Client: The target is the STAS/SEC14 domain-containing protein from Celeribacter baekdonensis.

Target sequence: MIRIDTLNDTALAVTLEGNITSDDIKVVETALEPMLQRPAPYGLMVDLTGFSDFTAGALFEDFRYEMSLIRRWNEFHHMSIVTDRNWVGTWVGMIQPLFPKIEIKLFGPDQRAEARAFAASVTSAPVT

Starting minibinder: NEEEEKEELIRNYLIVIAFFVLKLGLVFQKRNAEKGVDDDDVVKFPQSVFLYLVYYFYKNVIAQ

Structure prediction before any mutation:
Amino acid sequence: MIRIDTLNDTALAVTLEGNITSDDIKVVETALEPMLQRPAPYGLMVDLTGFSDFTAGALFEDFRYEMSLIRRWNEFHHMSIVTDRNWVGTWVGMIQPLFPKIEIKLFGPDQRAEARAFAASVTSAPVT
Amino acid sequence: NEEEEKEELIRNYLIVIAFFVLKLGLVFQKRNAEKGVDDDDVVKFPQSVFLYLVYYFYKNVIAQ
Repeated sequence: MIRIDTLNDTALAVTLEGNITSDDIKVVETALEPMLQRPAPYGLMVDLTGFSDFTAGALFEDFRYEMSLIRRWNEFHHMSIVTDRNWVGTWVGMIQPLFPKIEIKLFGPDQRAEARAFAASVTSAPVT
Repeated sequence: NEEEEKEELIRNYLIVIAFFVLKLGLVFQKRNAEKGVDDDDVVKFPQSVFLYLVYYFYKNVIAQ
């Protein structure tokens, strides 16, 4: 199951719980569409703490959707990841130099308020 | 400024691969939880898959 929390007009929080299906991925796609119609930049929080598994259909649908956004990923300027899995932080640290325009921060399960604030702070920058 | 757009597109491909591989790492960890795989061993899986996919992408998409 996936829960969506709208943080503001340009920021969403996505919570993964239990087994994630292709229908769950489509919930994320539908939630992102209104935000993506607004001017960039965007913020995104992803909470992995309750995650159990992806179905094969979910992995396929996720890859398809990520590729559909291939020209827009650098518009996501703040990304927060909530997890207790240390390897995720190690992985993010290894790949961070590849995308200098995207600031990714990791937060523990007791730091969700900070994770939400970081994702939401993308809209505090003057754009116009 | 086509060269800057090409570089951003390549970076966006790498971003997609990096985040997709993170999700594969979550599945790998789930599938191997009973085998006592610790966090340091888990990260080796997405690292290896990422390097393979980046090499394949470069050889078959960019370097043509």

Consultant: All structures and outcomes here are computed predictions, and none has been confirmed by experiment.

Client: The first step mutates the binder with L9F+Q29K. How does it fare?

Consultant: It ranks worse than the start, which remains the incumbent. In helix 1, L9 rests against target I70 and R71, while Q29 hydrogen-bonds to target R85 and W87. The mutant cannot be placed reliably, so neither mutation can be singled out.

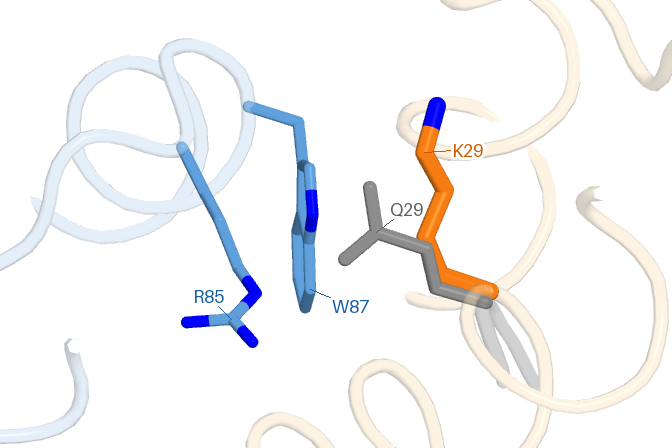
Q29K beside target R85 and W87, with the old side chain gray, the new one orange and target residues blue. Only one of the repeated predictions is pictured each time, with dashes for its possible hydrogen bonds; the text goes by what most predictions agree on, which may be fewer bonds.

Client: What about F50R, in helix 2?

Consultant: That ranks far worse. F50 lies against target W91 and L98, and with arginine the binding mode becomes uncertain. A charge is probably a poor substitute for a ring on this hydrophobic patch.

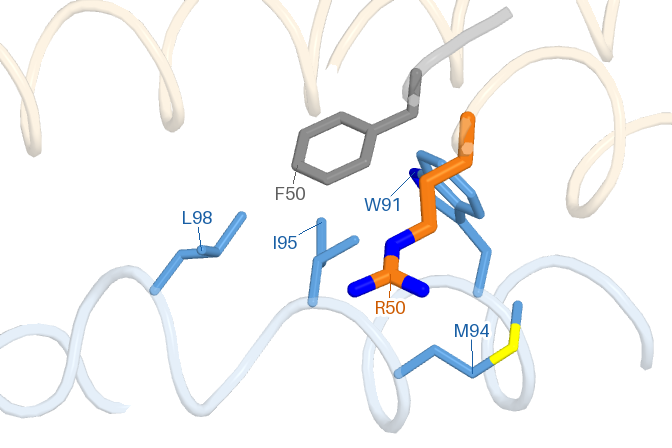
F50R with target W91, M94, I95 and L98.

Client: And E8H+R11Q?

Consultant: The ranking is essentially unchanged, so the start stays. Position 8 trades a hydrogen bond to target N74 for one to K101. Position 11 only grazes the target around L98, as either arginine or glutamine.

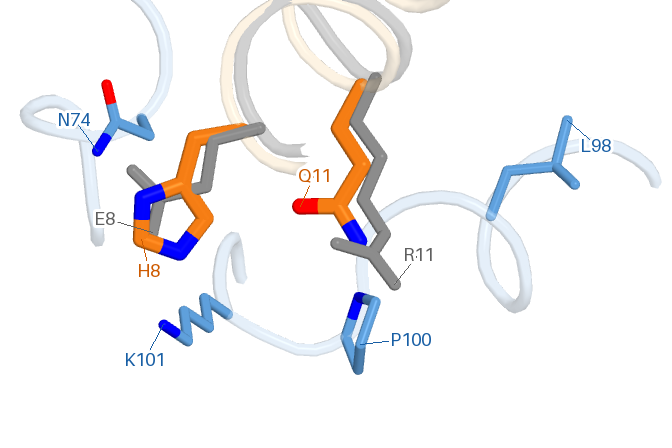
E8H+R11Q with target N74, L98, P100 and K101.

Client: How does L22I+K30M do?

Consultant: It ranks worse. Isoleucine keeps the leucine's contact with target W91, while position 30 shifts from target S52 and D53 to F51 and S52. Losing a positive charge near D53 could matter, but so could the altered branching at 22.

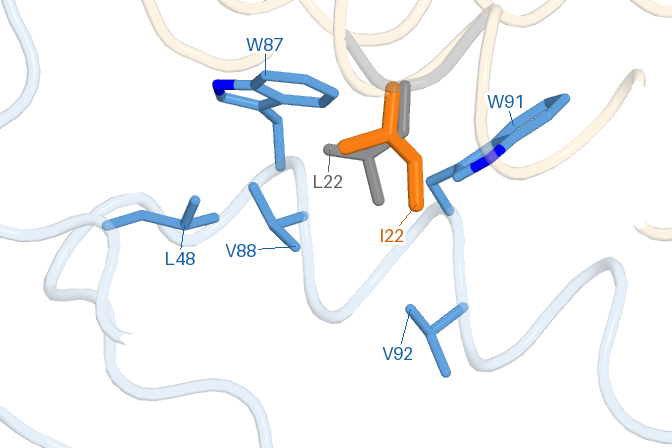
L22I with target L48, W87, V88, W91 and V92.

Client: Next is A18K+G25L.

Consultant: This pair ranks far worse, and the complex has no dependable predicted arrangement. A18 touches target I95 and makes a backbone hydrogen bond to W91, while G25 just brushes target W87. Larger side chains may crowd these spots, though either mutation could be responsible.

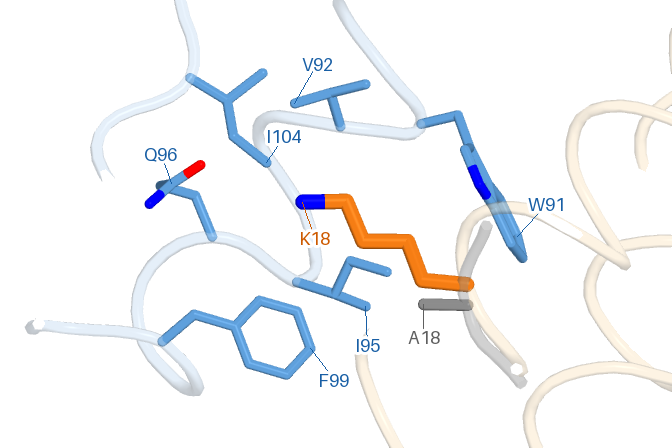
A18K with target W91, I95, F99 and I104.

Client: What happens with P46M?

Consultant: It ranks far better and becomes the incumbent. Both residues contact target W87 and W91, but flexible methionine may fit the rings more closely, and removing proline probably steadies helix 2. Elsewhere, binder R31 gains a hydrogen bond to the backbone of target F54, while binder F50 loses touch with target L98.

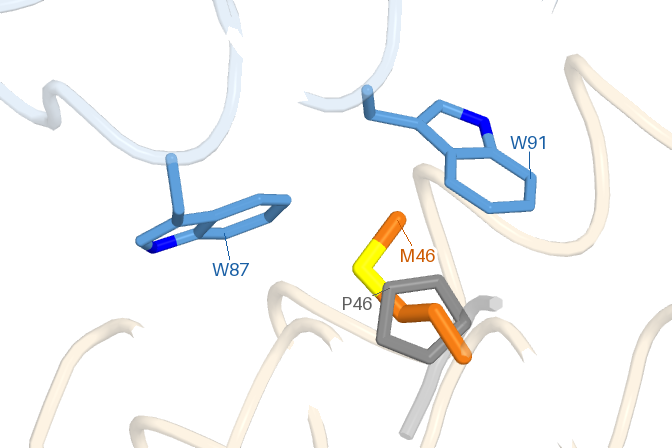
P46M with target W87 and W91.

Client: On that background, R11Y+F20R?

Consultant: The design ranks better, and both mutations carry forward. Where R11 touched target L98, tyrosine lies against N74, F99, P100 and K101 and hydrogen-bonds to the backbone of K101 and I102. At 20, arginine gives up target L59, keeps F63 and forms salt bridges with the acidic D62 and E66. Both look chemically well matched, but their shares of the gain cannot be separated.

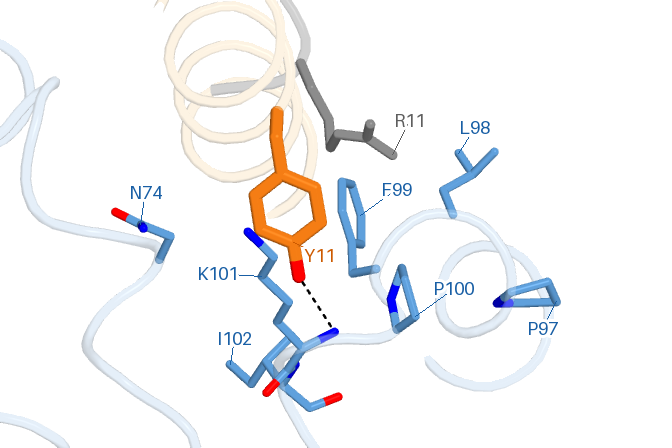
R11Y with target N74, F99, P100, K101 and I102.

Client: Then I15F+Q47I?

Consultant: It ranks level with the incumbent, which stays. F15 adds target M79 and I102 to the isoleucine's W73 and F99, and position 47 still meets target M94. Binder Y11 loses some contacts, perhaps offsetting the extra packing.

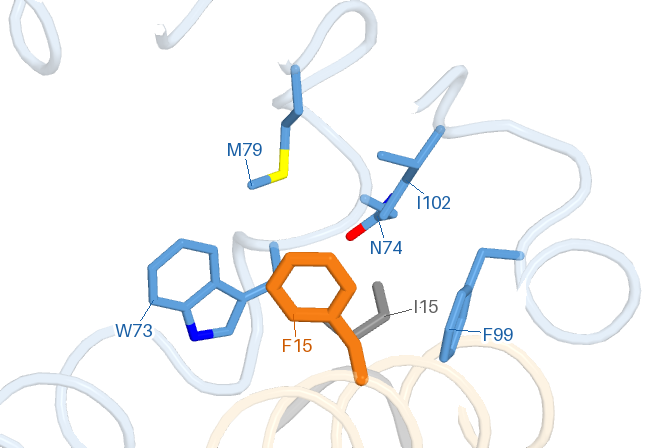
I15F with target W73, M79, F99 and I102.

Client: What does V21I do?

Consultant: It ranks far worse. Either side chain touches target W91, so the added bulk may nudge the helix out of place. Binder Y11 lets go of target N74, F99 and the K101 backbone, but that also happened in the previous step without penalty, so the contacts leave the drop largely unexplained.

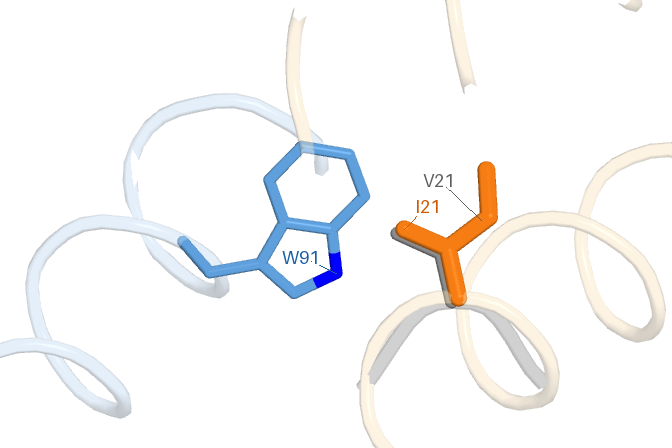
V21I beside target W91.

Client: And E8Y+M46Q?

Consultant: There is no real change in rank, and neither is kept. Y8 exchanges the incumbent's salt bridge with target K101 for packing and hydrogen bonds at R71 and N74. Glutamine at 46 still reaches target W87 and W91, hinting that methionine is not essential, although Y8 might mask a loss.

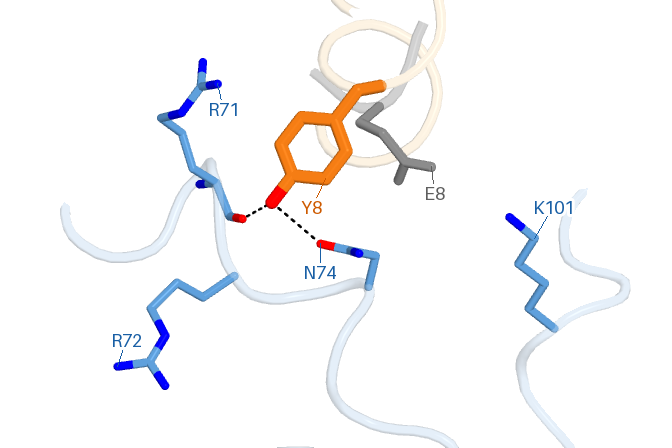
E8Y with target R71, R72, N74 and K101.

Client: How about Y13F+V21E?

Consultant: Together they rank far worse. Position 13 keeps target I70 but loses M67. Glutamate at 21 only skims target W91 and M94, and binder F50 also parts from W91. A charge on this nonpolar surface is a plausible cause, though it is not isolated.

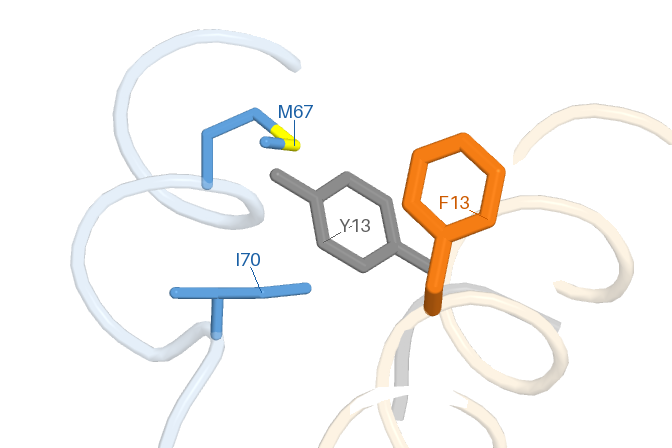
Y13F with target M67 and I70.

Client: What of V42F, in helix 2?

Consultant: Phenylalanine there ranks far worse. It touches target W87 just as valine does, so the contacts offer little explanation. The ring may be an awkward fit.

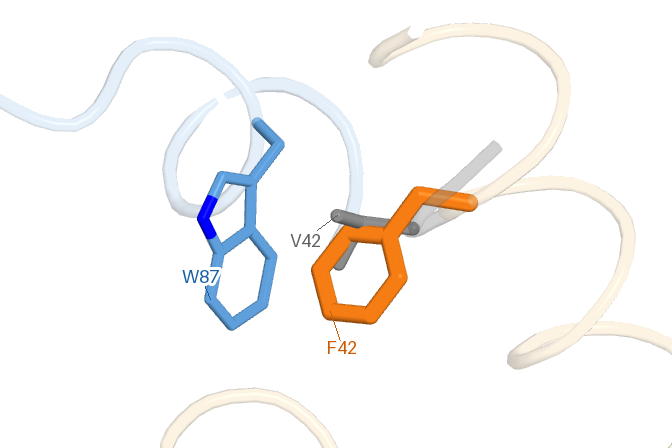
V42F beside target W87.

Client: Now N12Y+K30N?

Consultant: That combination ranks worse. N12 hydrogen-bonds to target N74 and the I70 backbone, whereas tyrosine merely leans on that loop. N30 finds hydrogen bonds to target R85 and the backbone of F51 and S52, but leaves D53. Either loss might outweigh the new bonds.

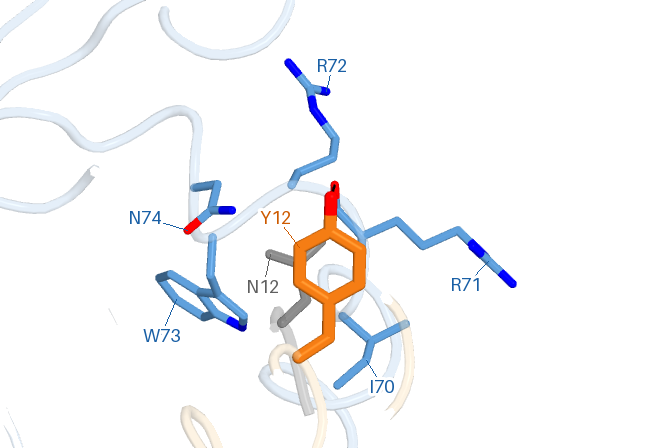
N12Y with target I70, R71, W73 and N74.

Client: What about K23V?

Consultant: The result ranks far worse. K23 lies along target F54 and forms salt bridges with D62 and E66. Valine keeps only F54, probably leaving the acidic pair short of a partner.

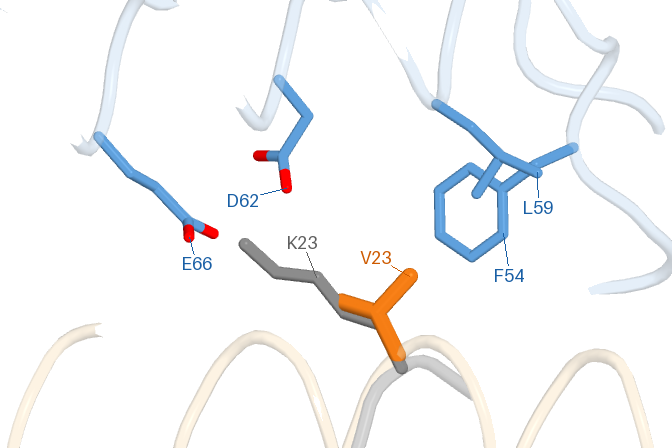
K23V with target F54, L59, D62 and E66.

Client: And L14Y?

Consultant: It ranks worse. Both side chains meet target F99, but binder Y11 loses its hydrogen bond to the target's K101 backbone. The larger ring may disturb the fit along that loop.

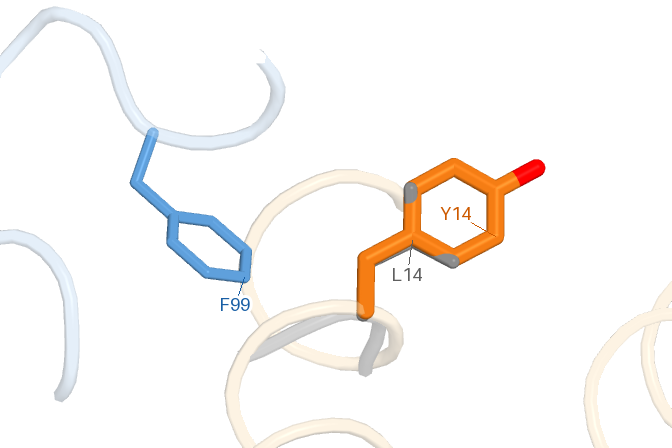
L14Y beside target F99.

Client: How does A18I+D39Q fare?

Consultant: Despite added contacts, it ranks worse. I18 extends the packing from target F99 to W91 and I95, and Q39 adds hydrogen bonds to the backbone of target N86 and W87. Binder F19 loses target I104, so bulk at 18 may hold the helix away, though D39Q could also contribute.

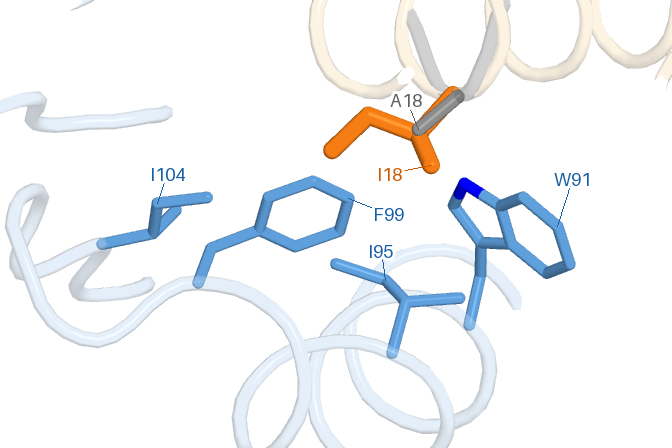
A18I with target W91, I95, F99 and I104.

Client: What happens with V42K?

Consultant: Lysine ranks worse than valine. It still reaches target W87, but neighbouring binder V43 no longer does, and binder V16 loses target W73. A long, charged side chain seems to suit this spot less than a compact one.

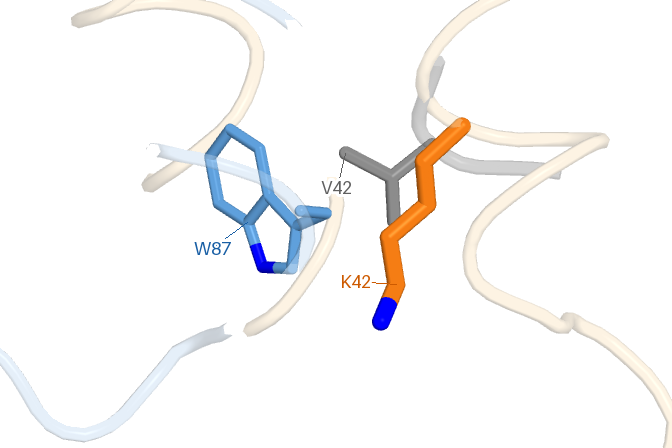
V42K beside target W87.

Client: And K23N?

Consultant: This ranks far worse. Asparagine retains target F54 and hydrogen-bonds to D62, but the salt bridges with D62 and E66 are gone. Taken with K23V, that suggests the site needs lysine's charge and reach, beyond mere polarity.

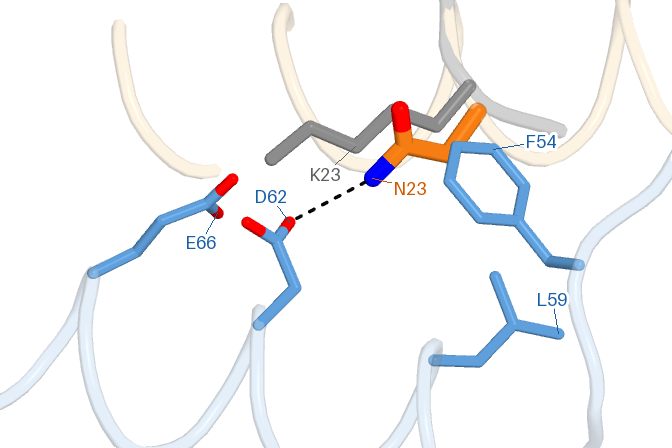
K23N with target F54, L59, D62 and E66.

Client: What does V42Y give?

Consultant: It too ranks far worse. Tyrosine makes no lasting contact with the target, forfeiting the valine's hold on W87, and binder Y11 loses contacts as well. Every replacement tried at 42 is larger than valine, so size may be the shared problem.

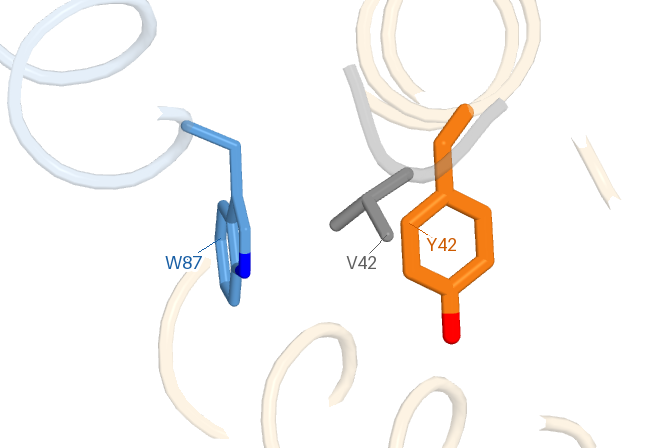
V42Y beside target W87.

Client: Which design is best overall?

Consultant: The one carrying R11Y+F20R+P46M. It ranks far better than the start, and its interface is predicted with confidence.

Final sequence: NEEEEKEELIYNYLIVIAFRVLKLGLVFQKRNAEKGVDDDDVVKFMQSVFLYLVYYFYKNVIAQ

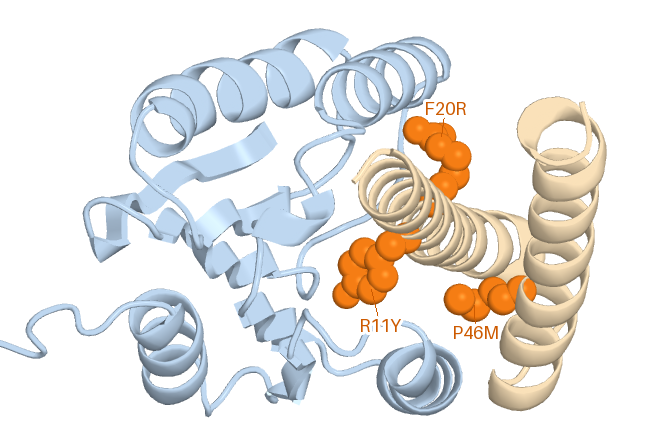
The whole final complex, with the target pale blue, the binder pale orange and side chains that differ from the start as orange spheres.

Client: So what does this target want from a binder?

Consultant: The predictions favor closely fitted, mostly nonpolar side chains around target W87 and W91: binder V21, L22, V42 and F50, with methionine preferred to proline at 46 and glutamine possibly acceptable there. Binder F19 and L26 also sit in hydrophobic sites, but are untested.

At the acidic D62 and E66 of the target, they favor long, positive side chains, clearly K23 and possibly R20. Along the target's loops, they lean toward tyrosine at 11 and asparagine at 12, both able to hydrogen-bond to backbone, and lysine at 30 near target D53, although that evidence comes from paired mutations. Binder position 8 appears tolerant.

The changes to avoid are added bulk at 14, 21 and 42, and probably at 18, along with arginine at 50 or a short, neutral residue at 23. Extra contacts alone do not guarantee stronger predicted binding.